Substitutions in a minibinder against Sphingobacterium superoxide dismutase

Target, superoxide dismutase from Sphingobacterium: MENKNRRTFIKNSLGLTTGLLMTQVLTGSAVPSILGGADKFRFAKAALPYGYADLEPAIDAQTMQIHYERHYNNYVVAANEAIEAEKVDVKQAQDLLRNISKYSGKLRNNAGGAYNHELFWSVLRPVRTDNKPGGSLAKAIDTAFGSFDKFKEEFTKTALSQFGAGWAWLVADQGKLKIGGTPNQDNPLMDISAFKGVPLLGLDVWEHAYYLHYQNKRVEYVNSWWSLVNWDRVQQYFDKSDKG

Starting minibinder: MSEFLEELAEALREALSEADSLDDLIWIKDEFIALAGQEDPDGGRREFYEIAYEIWEEAVREREEAQQ

This is the structural model for those sequences.
């Protein structure tokens, strides 16, 4: 086998020249069908609850546009392609994720990415001063971590200690709150994950989430991100996890 | 560095050399890490990540210098 051919194959597998977002829209390849597979689970591309510039200055508009249109869209499309190719027969994303060990690495990465980013979009909102939880969520945070400030300290430490690409999470596990990280696009619903629980809040610490604005200063991204957390949505997720 | 890791490193350098923007550099690195994780989720993952990040950081630095 010629080294040039192997390098070309690897380079093409990296998707450098495919323009995957544009190809998927224009060529009809792997485009989700509104008429097909009503009895088969597929990820739907979640709409953003805000505009690309609405999270400024904590997350810049260019990052939001690229993150949503290129990275998130690719996870959704590639997940649905892998679901089709591997003949996945589940009714909802949670069933797929809890059994992800049965499926390919491609499906693990892209189904994880699709789930993780949908959660991420849902727990962001425009900047607020003095942004903190209230009610039963605030009490649960105090019980688990001692205070909201100590919670933020532990969460930030987790986000900064993630080697390479991954996520930092707040989860509920049988009514108790826990903080932990997952690598790549793994998440706490996955059977293969060492860190388990029902996700309430997730922070994307892949470079695509912050590098255009913050470069190697992940700590500045995390510090700014606190002003964006949609604590009302996190409370809703906590309420659902508590009801079992 | 194993022969497999050297082949992956060369493929990554070639892909990065064709990037048109910083977000392309980020995209290529992300896809390369994803592929490596799919192929060897538990094996040489840390060594591979360190090599990939070293190569990627060099490419970012070279782009920044060329724009000055």
């Amino acid at each position: 086998m010629e080294n040039k051919n192997r390098r070309t194959f690897i380079k093409n597998s990296l998707g450098l020249t495919t323009g995957l977002l544009m190809t998927q829209v224009l060529t009809g390849s792997a485009v989700p069908s509104i008429l097909g597979g009503a009895d088969k689970f597929r990820f739907a591309k979640a709409a953003l609850p805000y505009g690309y510039a609405d999270l400024e200055p904590a997350i810049d508009a260019q990052t939001m546009q690229i993150h949503y249109e290129r990275h998130y869209n690719n996870y959704v499309v590639a997940a649905n392609e892998a679901i089709e190719a591997e003949k996945v027969d589940v009714k909802q994303a949670q069933d797929l994720l809890r059994n992800i060990s049965k499926y390919s690495g491609k499906l693990r990465n892209n189904a994880g990415g699709a789930y993780n980013h949908e959660l991420f979009w849902s727990v962001l909102r425009p900047v607020r001063t003095d942004n903190k939880p209230g009610g039963s969520l605030a009490k649960a945070i105090d019980t688990a971590f001692g205070s909201f400030d100590k919670f933020k300290e532990e969460f930030t430490k987790t986000a900064l200690s993630q080697f390479g690409a991954g996520w930092a999470w707040l989860v509920a596990d049988q009514g108790k709150l826990k903080i932990g990280g997952t690598p790549n696009q793994d998440n706490p619903l996955m059977d293969i994950s060492a860190f388990k629980g029902v996700p309430l809040l997730g922070l994307d610490v892949w470079e695509h989430a912050y590098y255009l604005h913050y470069q190697n200063k992940r700590v500045e991204y995390v510090n700014s991100w606190w002003s964006l957390v949609n604590w009302d949505r996190v409370q809703q997720y906590f309420d659902k996890s508590d009801k079992g | 560095m194993s022969e497999f890791l050297e082949e992956l490193a060369e493929a990554l350098r070639e892909a990065l050399s064709e990037a048109d923007s910083l977000d392309d550099l980020i995209w290529i690195k992300d896809e390369f890490i994803a592929l490596a994780g799919q192929e060897d989720p538990d094996g040489g993952r840390r060594e591979f990540y360190e090599i990939a990040y070293e190569i990627w950081e060099e490419a970012v630095r070279e782009r920044e210098e060329a724009q000055q």

All structures and outcomes described here were predicted by computation, and none was measured.

Mutant 1. Binder Gln38, in helix 2, lay against target Gly105 and Lys106 and was changed to Glu. Predicted binding was weaker than for the starting design, which remained the incumbent. Glu38 added hydrogen bonds to target Asn109 and Asn110, while binder Tyr53 lost contacts elsewhere. The local gains left the result unexplained.

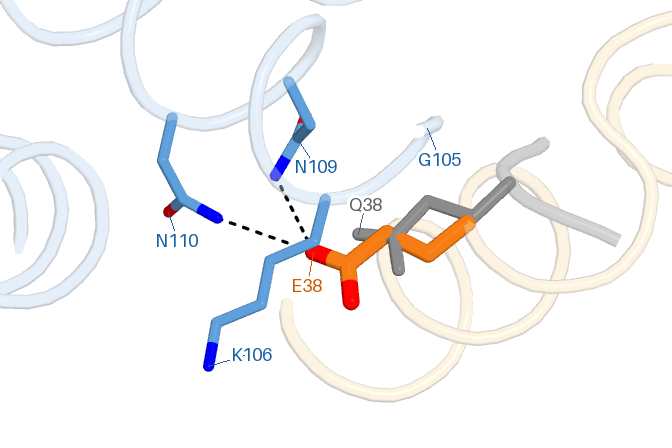
Gln38 to Glu near target Gly105, Lys106, Asn109 and Asn110, with the old side chain gray, the new one orange and target residues blue. The close-ups each come from a single predicted structure, whose polar contacts are dashed; the text goes by what most predictions agree on, which may be fewer bonds.

Mutant 2. The substitution Glu50 to Arg replaced a helix 3 residue that rested on target Phe163. The modelled interface deteriorated sharply. Arg50 found no stable partner, the binder shifted, and its Trp27 left target Arg70 and Asn74. The longer, oppositely charged side chain probably could not preserve the fit at Phe163.

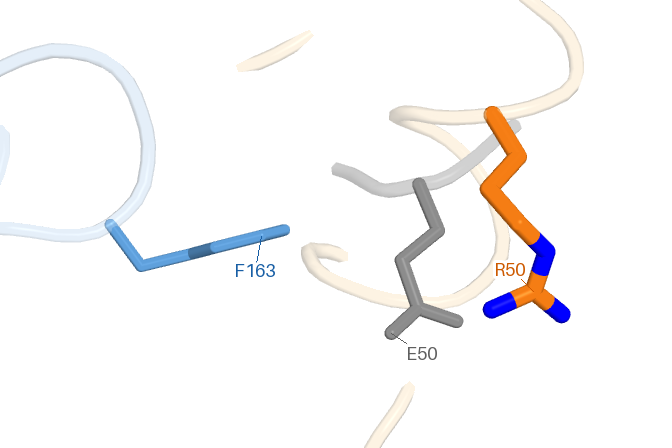
Glu50 to Arg, with target Phe163.

Mutant 3. Binder Arg46, one turn earlier and also against target Phe163, became Glu. This mutant was expected to be a weaker binder. Glu46 still reached the ring, but the pose moved, again costing binder Trp27 contacts. Arginine's flat, cationic end may suit an aromatic neighbour better than a carboxylate does.

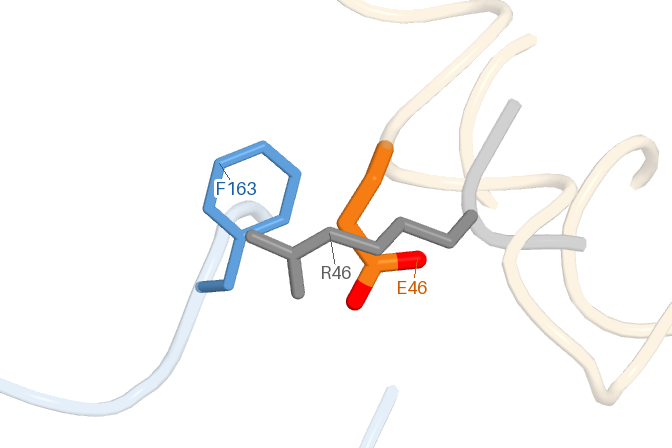
Arg46 to Glu, with target Phe163.

Mutant 4. Gln38 to Lys altered the binder residue beside target Gly105 and Lys106. Predicted binding was much weaker, and the complex could not be modelled reliably. Repulsion from target Lys106 was a plausible but uncertain cause.

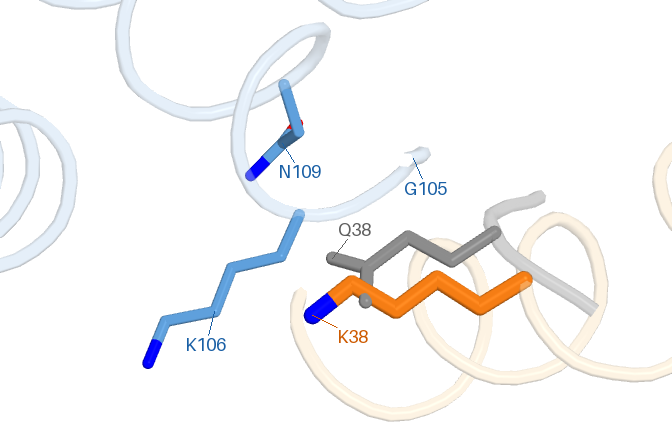
Gln38 to Lys, overlaid on the incumbent's pose, with target Gly105, Lys106 and Asn109.

Mutant 5. In helix 1, binder Glu7 formed a salt bridge with target Arg6 and was replaced by Gln. The modelled interaction got far weaker, with no dependable placement of the binder. Because glutamine is similar in size, the missing charge was the likeliest explanation.

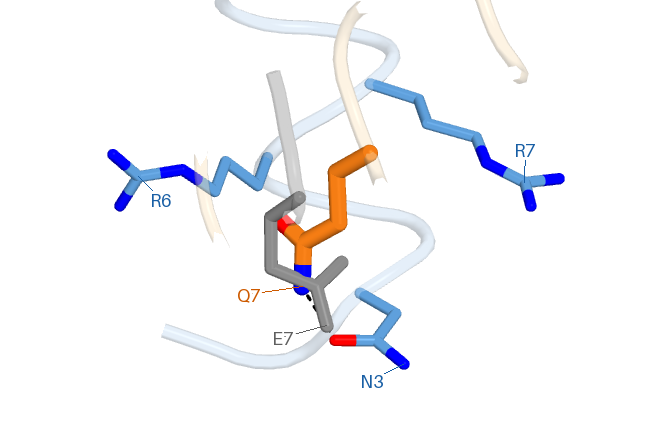
Glu7 to Gln, with target Asn3, Arg6 and Arg7.

Mutant 6. Glu10 to Ala and Glu14 to Asp changed two helix 1 residues that only grazed target Arg7. The mutant was expected to be a much weaker binder. Ala10 packed against Arg7, and Asp14 brushed target Lys11. Removing one acid and shortening another may have reduced attraction to this basic stretch, although their effects were not separated.

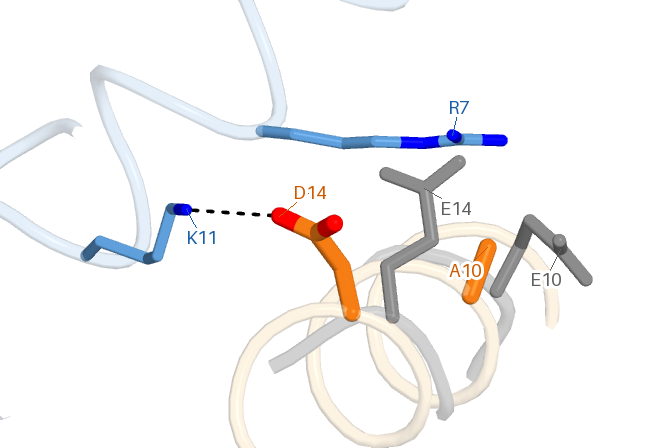
Glu10 to Ala and Glu14 to Asp, with target Arg7 and Lys11.

Mutant 7. Binder Gln38, next to target Gly105 and Lys106, was changed to Arg. The modelled interface deteriorated greatly. Arg38 left both residues and hydrogen-bonded to target Asn109, while the binder shifted and its Asp30 lost a hydrogen bond to target His208. As with lysine, positive charge seemed poorly suited to the neighbourhood of target Lys106 and Arg108.

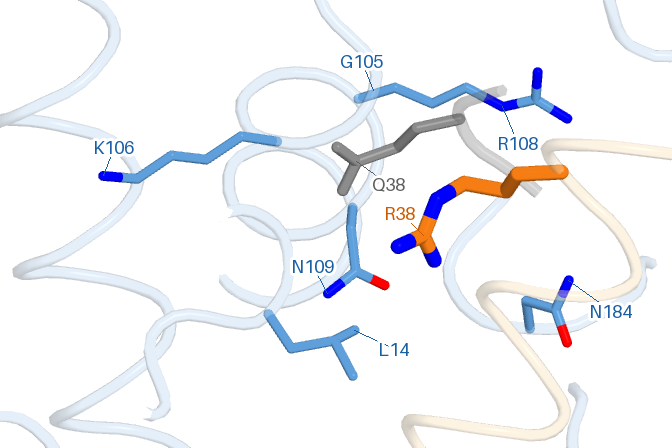
Gln38 to Arg, with target residues including Gly105, Lys106, Arg108 and Asn109.

Mutant 8. Ala34 to Asn enlarged a helix 2 residue that scarcely reached target Asn109. Predicted binding was stronger, and this mutant became the incumbent. Asn34 hydrogen-bonded to target Tyr75 and Asn109 and packed against Tyr75 and Trp206. Its amide, able to both donate and accept hydrogen bonds, apparently filled a partly polar space that alanine had left open.

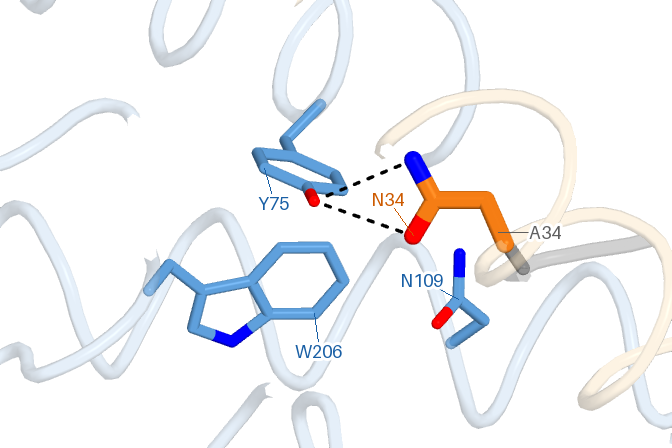
Ala34 to Asn, with target Tyr75, Asn109 and Trp206.

Mutant 9. Binder Phe4, in marginal contact with target Arg6 at the start of helix 1, became Trp. The modelled interaction was essentially unchanged, and the incumbent stayed. Trp4 was just as peripheral, so the larger ring presumably had little to engage.

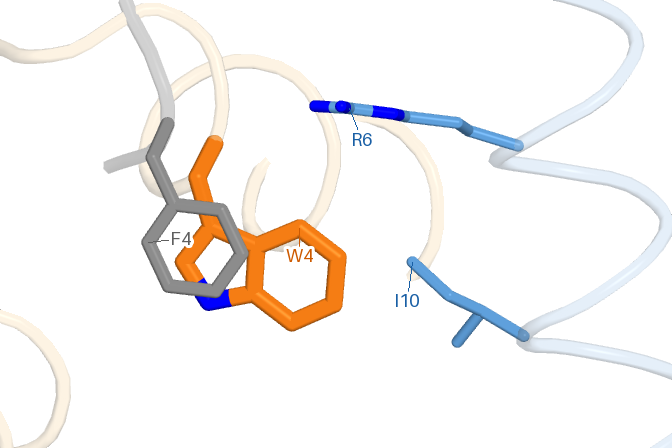
Phe4 to Trp, with target Arg6 and Ile10.

Mutant 10. In helix 2, binder Trp27 lay against target Arg70, His71 and Asn74 and was changed to Tyr. The modelled interface improved, making this the new incumbent. Tyr27 kept the packing on Arg70 and His71 and hydrogen-bonded to Asn74, while binder Asp30 gained a hydrogen bond to the backbone of target His208. The smaller ring may have let the helix settle more closely.

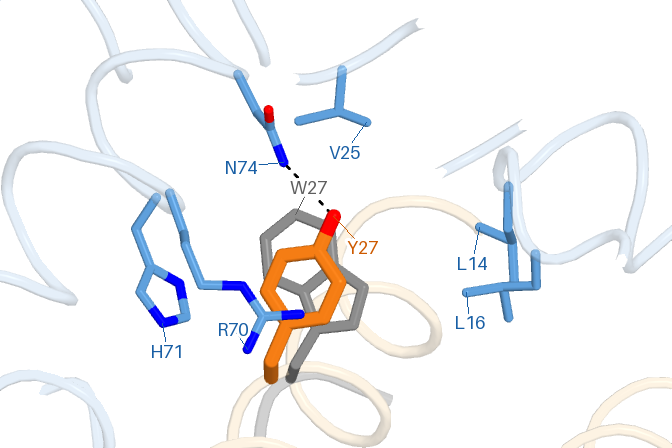
Trp27 to Tyr, with target residues including Arg70, His71 and Asn74.

Mutant 11. Ile33 to Leu and Leu35 to Trp replaced helix 2 residues that touched target Trp206 and Leu14, respectively. Predicted binding was weaker. Leu33 stayed on Trp206, but Trp35 made no lasting contact, and binder Asp30 lost its bond to the target backbone. Tryptophan may have been too bulky, though a cost from Leu33 could not be excluded.

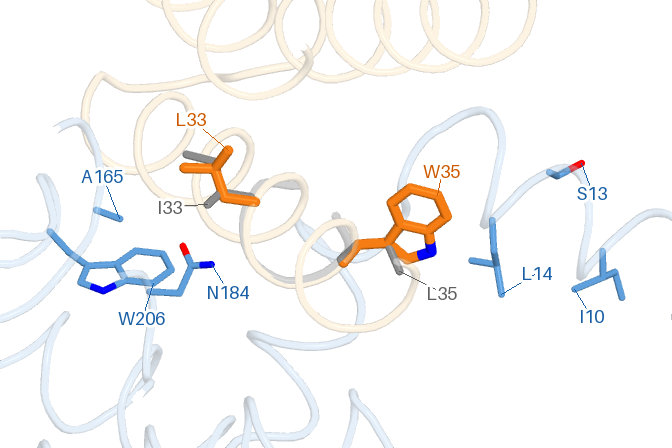
Ile33 to Leu and Leu35 to Trp, with target residues including Leu14 and Trp206.

Mutant 12. Binder Ala15, in helix 1, lightly touched target Leu16 and was replaced by Ile. The modelled interaction got weaker. Ile15 packed against target Lys11 and Leu16, so lost contact did not explain the decline. Its branched side chain may have suited the helix less well than alanine.

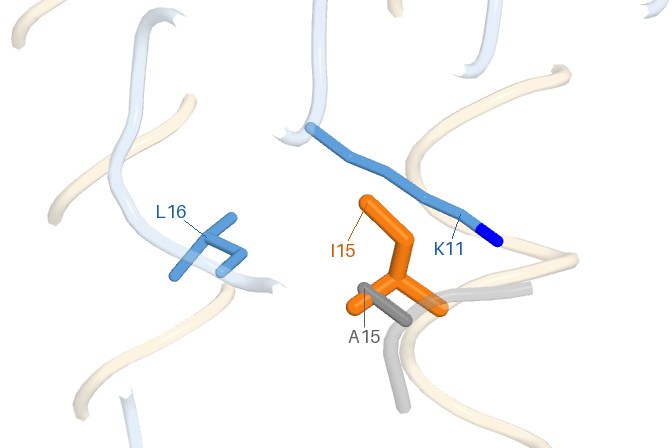
Ala15 to Ile, with target Lys11 and Leu16.

Mutant 13. Gln38 to Glu was combined with Glu57 to Ile. In the incumbent, Gln38 lay against target Gly105, Lys106 and Asn109 and hydrogen-bonded to Asn109 and Asn110, while Glu57, in helix 3, had no regular partner. The mutant was expected to be a stronger binder and became the incumbent. Glu38 kept the same contacts, and Ile57 just reached target Tyr211. Attraction to Lys106 or a less polar surface near Tyr211 could have helped, but neither substitution could be credited separately, particularly as Glu38 alone had weakened predicted binding in the starting design.

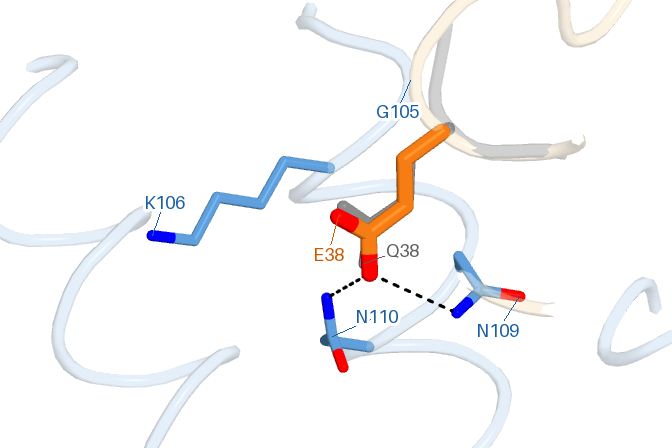
Gln38 to Glu, with target Gly105, Lys106, Asn109 and Asn110.

Mutant 14. Ile55 to Leu changed a helix 3 residue with no consistent target contact. Predicted binding was about the same, and the incumbent was retained. Leu55 also stayed clear of the target, which probably made this conservative exchange neutral.

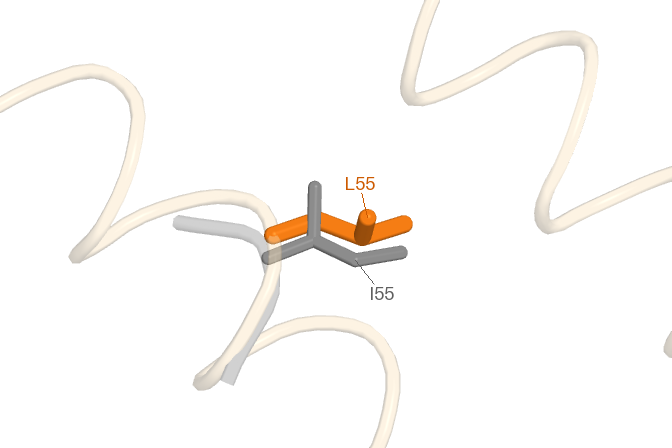
Ile55 to Leu, with no target residue near enough to be drawn.

Mutant 15. Binder Tyr27, which packed against target Arg70 and His71 and hydrogen-bonded to Asn74, became Phe. The modelled interface held level, leaving the incumbent in place. Phe27 kept the packing without the hydrogen bond. This suggested that tyrosine's advantage over tryptophan lay mainly in ring size rather than in the hydroxyl.

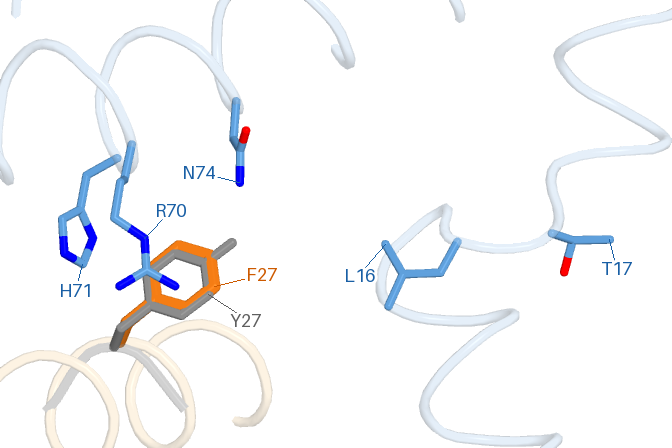
Tyr27 to Phe, with target residues including Arg70, His71 and Asn74.

Mutant 16. Asp23 to Ala and Gly37 to Ile were made together in helix 2. Asp23 had touched target Ile66 and Leu212 and formed a salt bridge with Arg70, whereas Gly37 had no steady partner. Predicted binding hardly changed, and neither substitution was kept. Ala23 lost the salt bridge and most of the packing, while Ile37 met target Asn109, Asn184 and Trp206. A loss and a gain may have cancelled, or both may have been small.

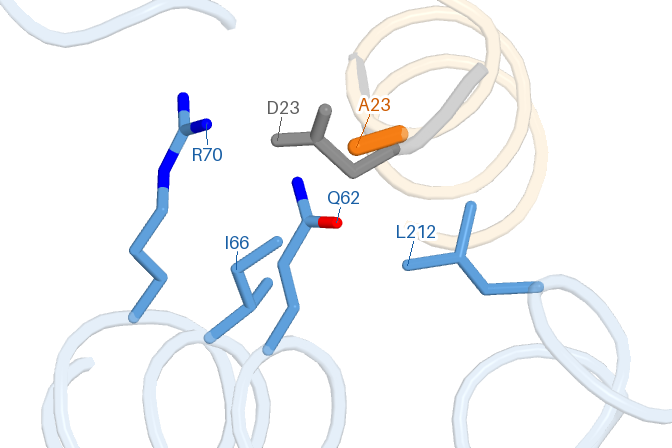
Asp23 to Ala, with target Gln62, Ile66, Arg70 and Leu212.

Mutant 17. Glu3 to Asp altered a helix 1 residue with no stable target contact, and Glu38 to Asn shortened the residue spanning target Gly105, Lys106, Asn109 and Asn110. The modelled interaction got weaker. Asp3 remained unengaged, and Asn38 kept only its packing on Lys106 and hydrogen bond to Asn109. Reduced reach or lost charge at position 38 was a likely cause, but was not tested alone.

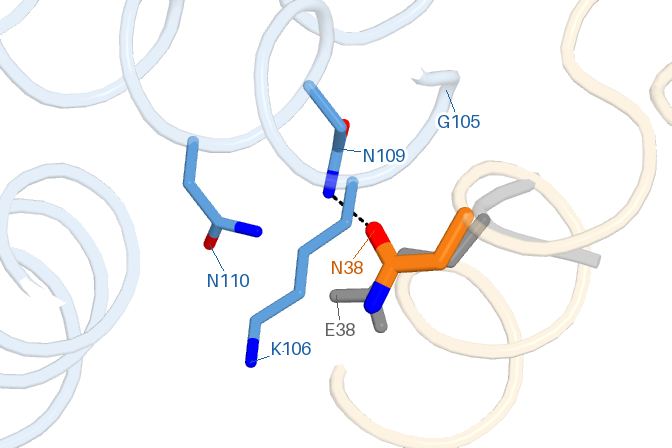
Glu38 to Asn, with target Gly105, Lys106, Asn109 and Asn110.

The best design was mutant 13, carrying Trp27 to Tyr, Ala34 to Asn, Gln38 to Glu and Glu57 to Ile. Its interface was modelled with confidence, and its predicted binding was far stronger than that of the starting design.

Final minibinder: MSEFLEELAEALREALSEADSLDDLIYIKDEFINLAGEEDPDGGRREFYEIAYEIWIEAVREREEAQQ

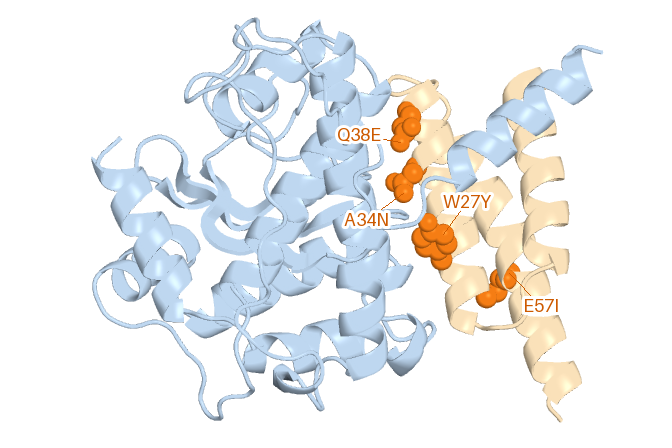
The final complex, with the target pale blue, the binder pale orange and side chains differing from the start as orange spheres.

Binder helix 2 carried most of the final interface. The predictions favored a single aromatic ring, Tyr or Phe, at position 27 against target Arg70 and His71, and Asn at 34 among target Tyr75, Asn109 and Trp206. At 38 they favored Gln, or Glu in the final combination with Ile57. Around these, binder Leu22, Ile26 and Trp56 covered the target patch around Tyr211, and Asp30 hydrogen-bonded to target His208. Binder Asp23 and Asp24 paired with target Arg70, and binder Lys29 with target Glu207.

On the flanks, the predictions favored keeping Arg46 and Glu50 against target Phe163, and glutamates in helix 1 near the target's basic N-terminal stretch. They disfavored Lys or Arg at 38, charge reversal at 46 or 50, and Ile at 15. The pairs Leu33 with Trp35 and Asp3 with Asn38 were also unfavorable. Extra contacts alone did not reliably strengthen predicted binding, and the clearest gains came from matching side-chain size and polarity to the centre of the site.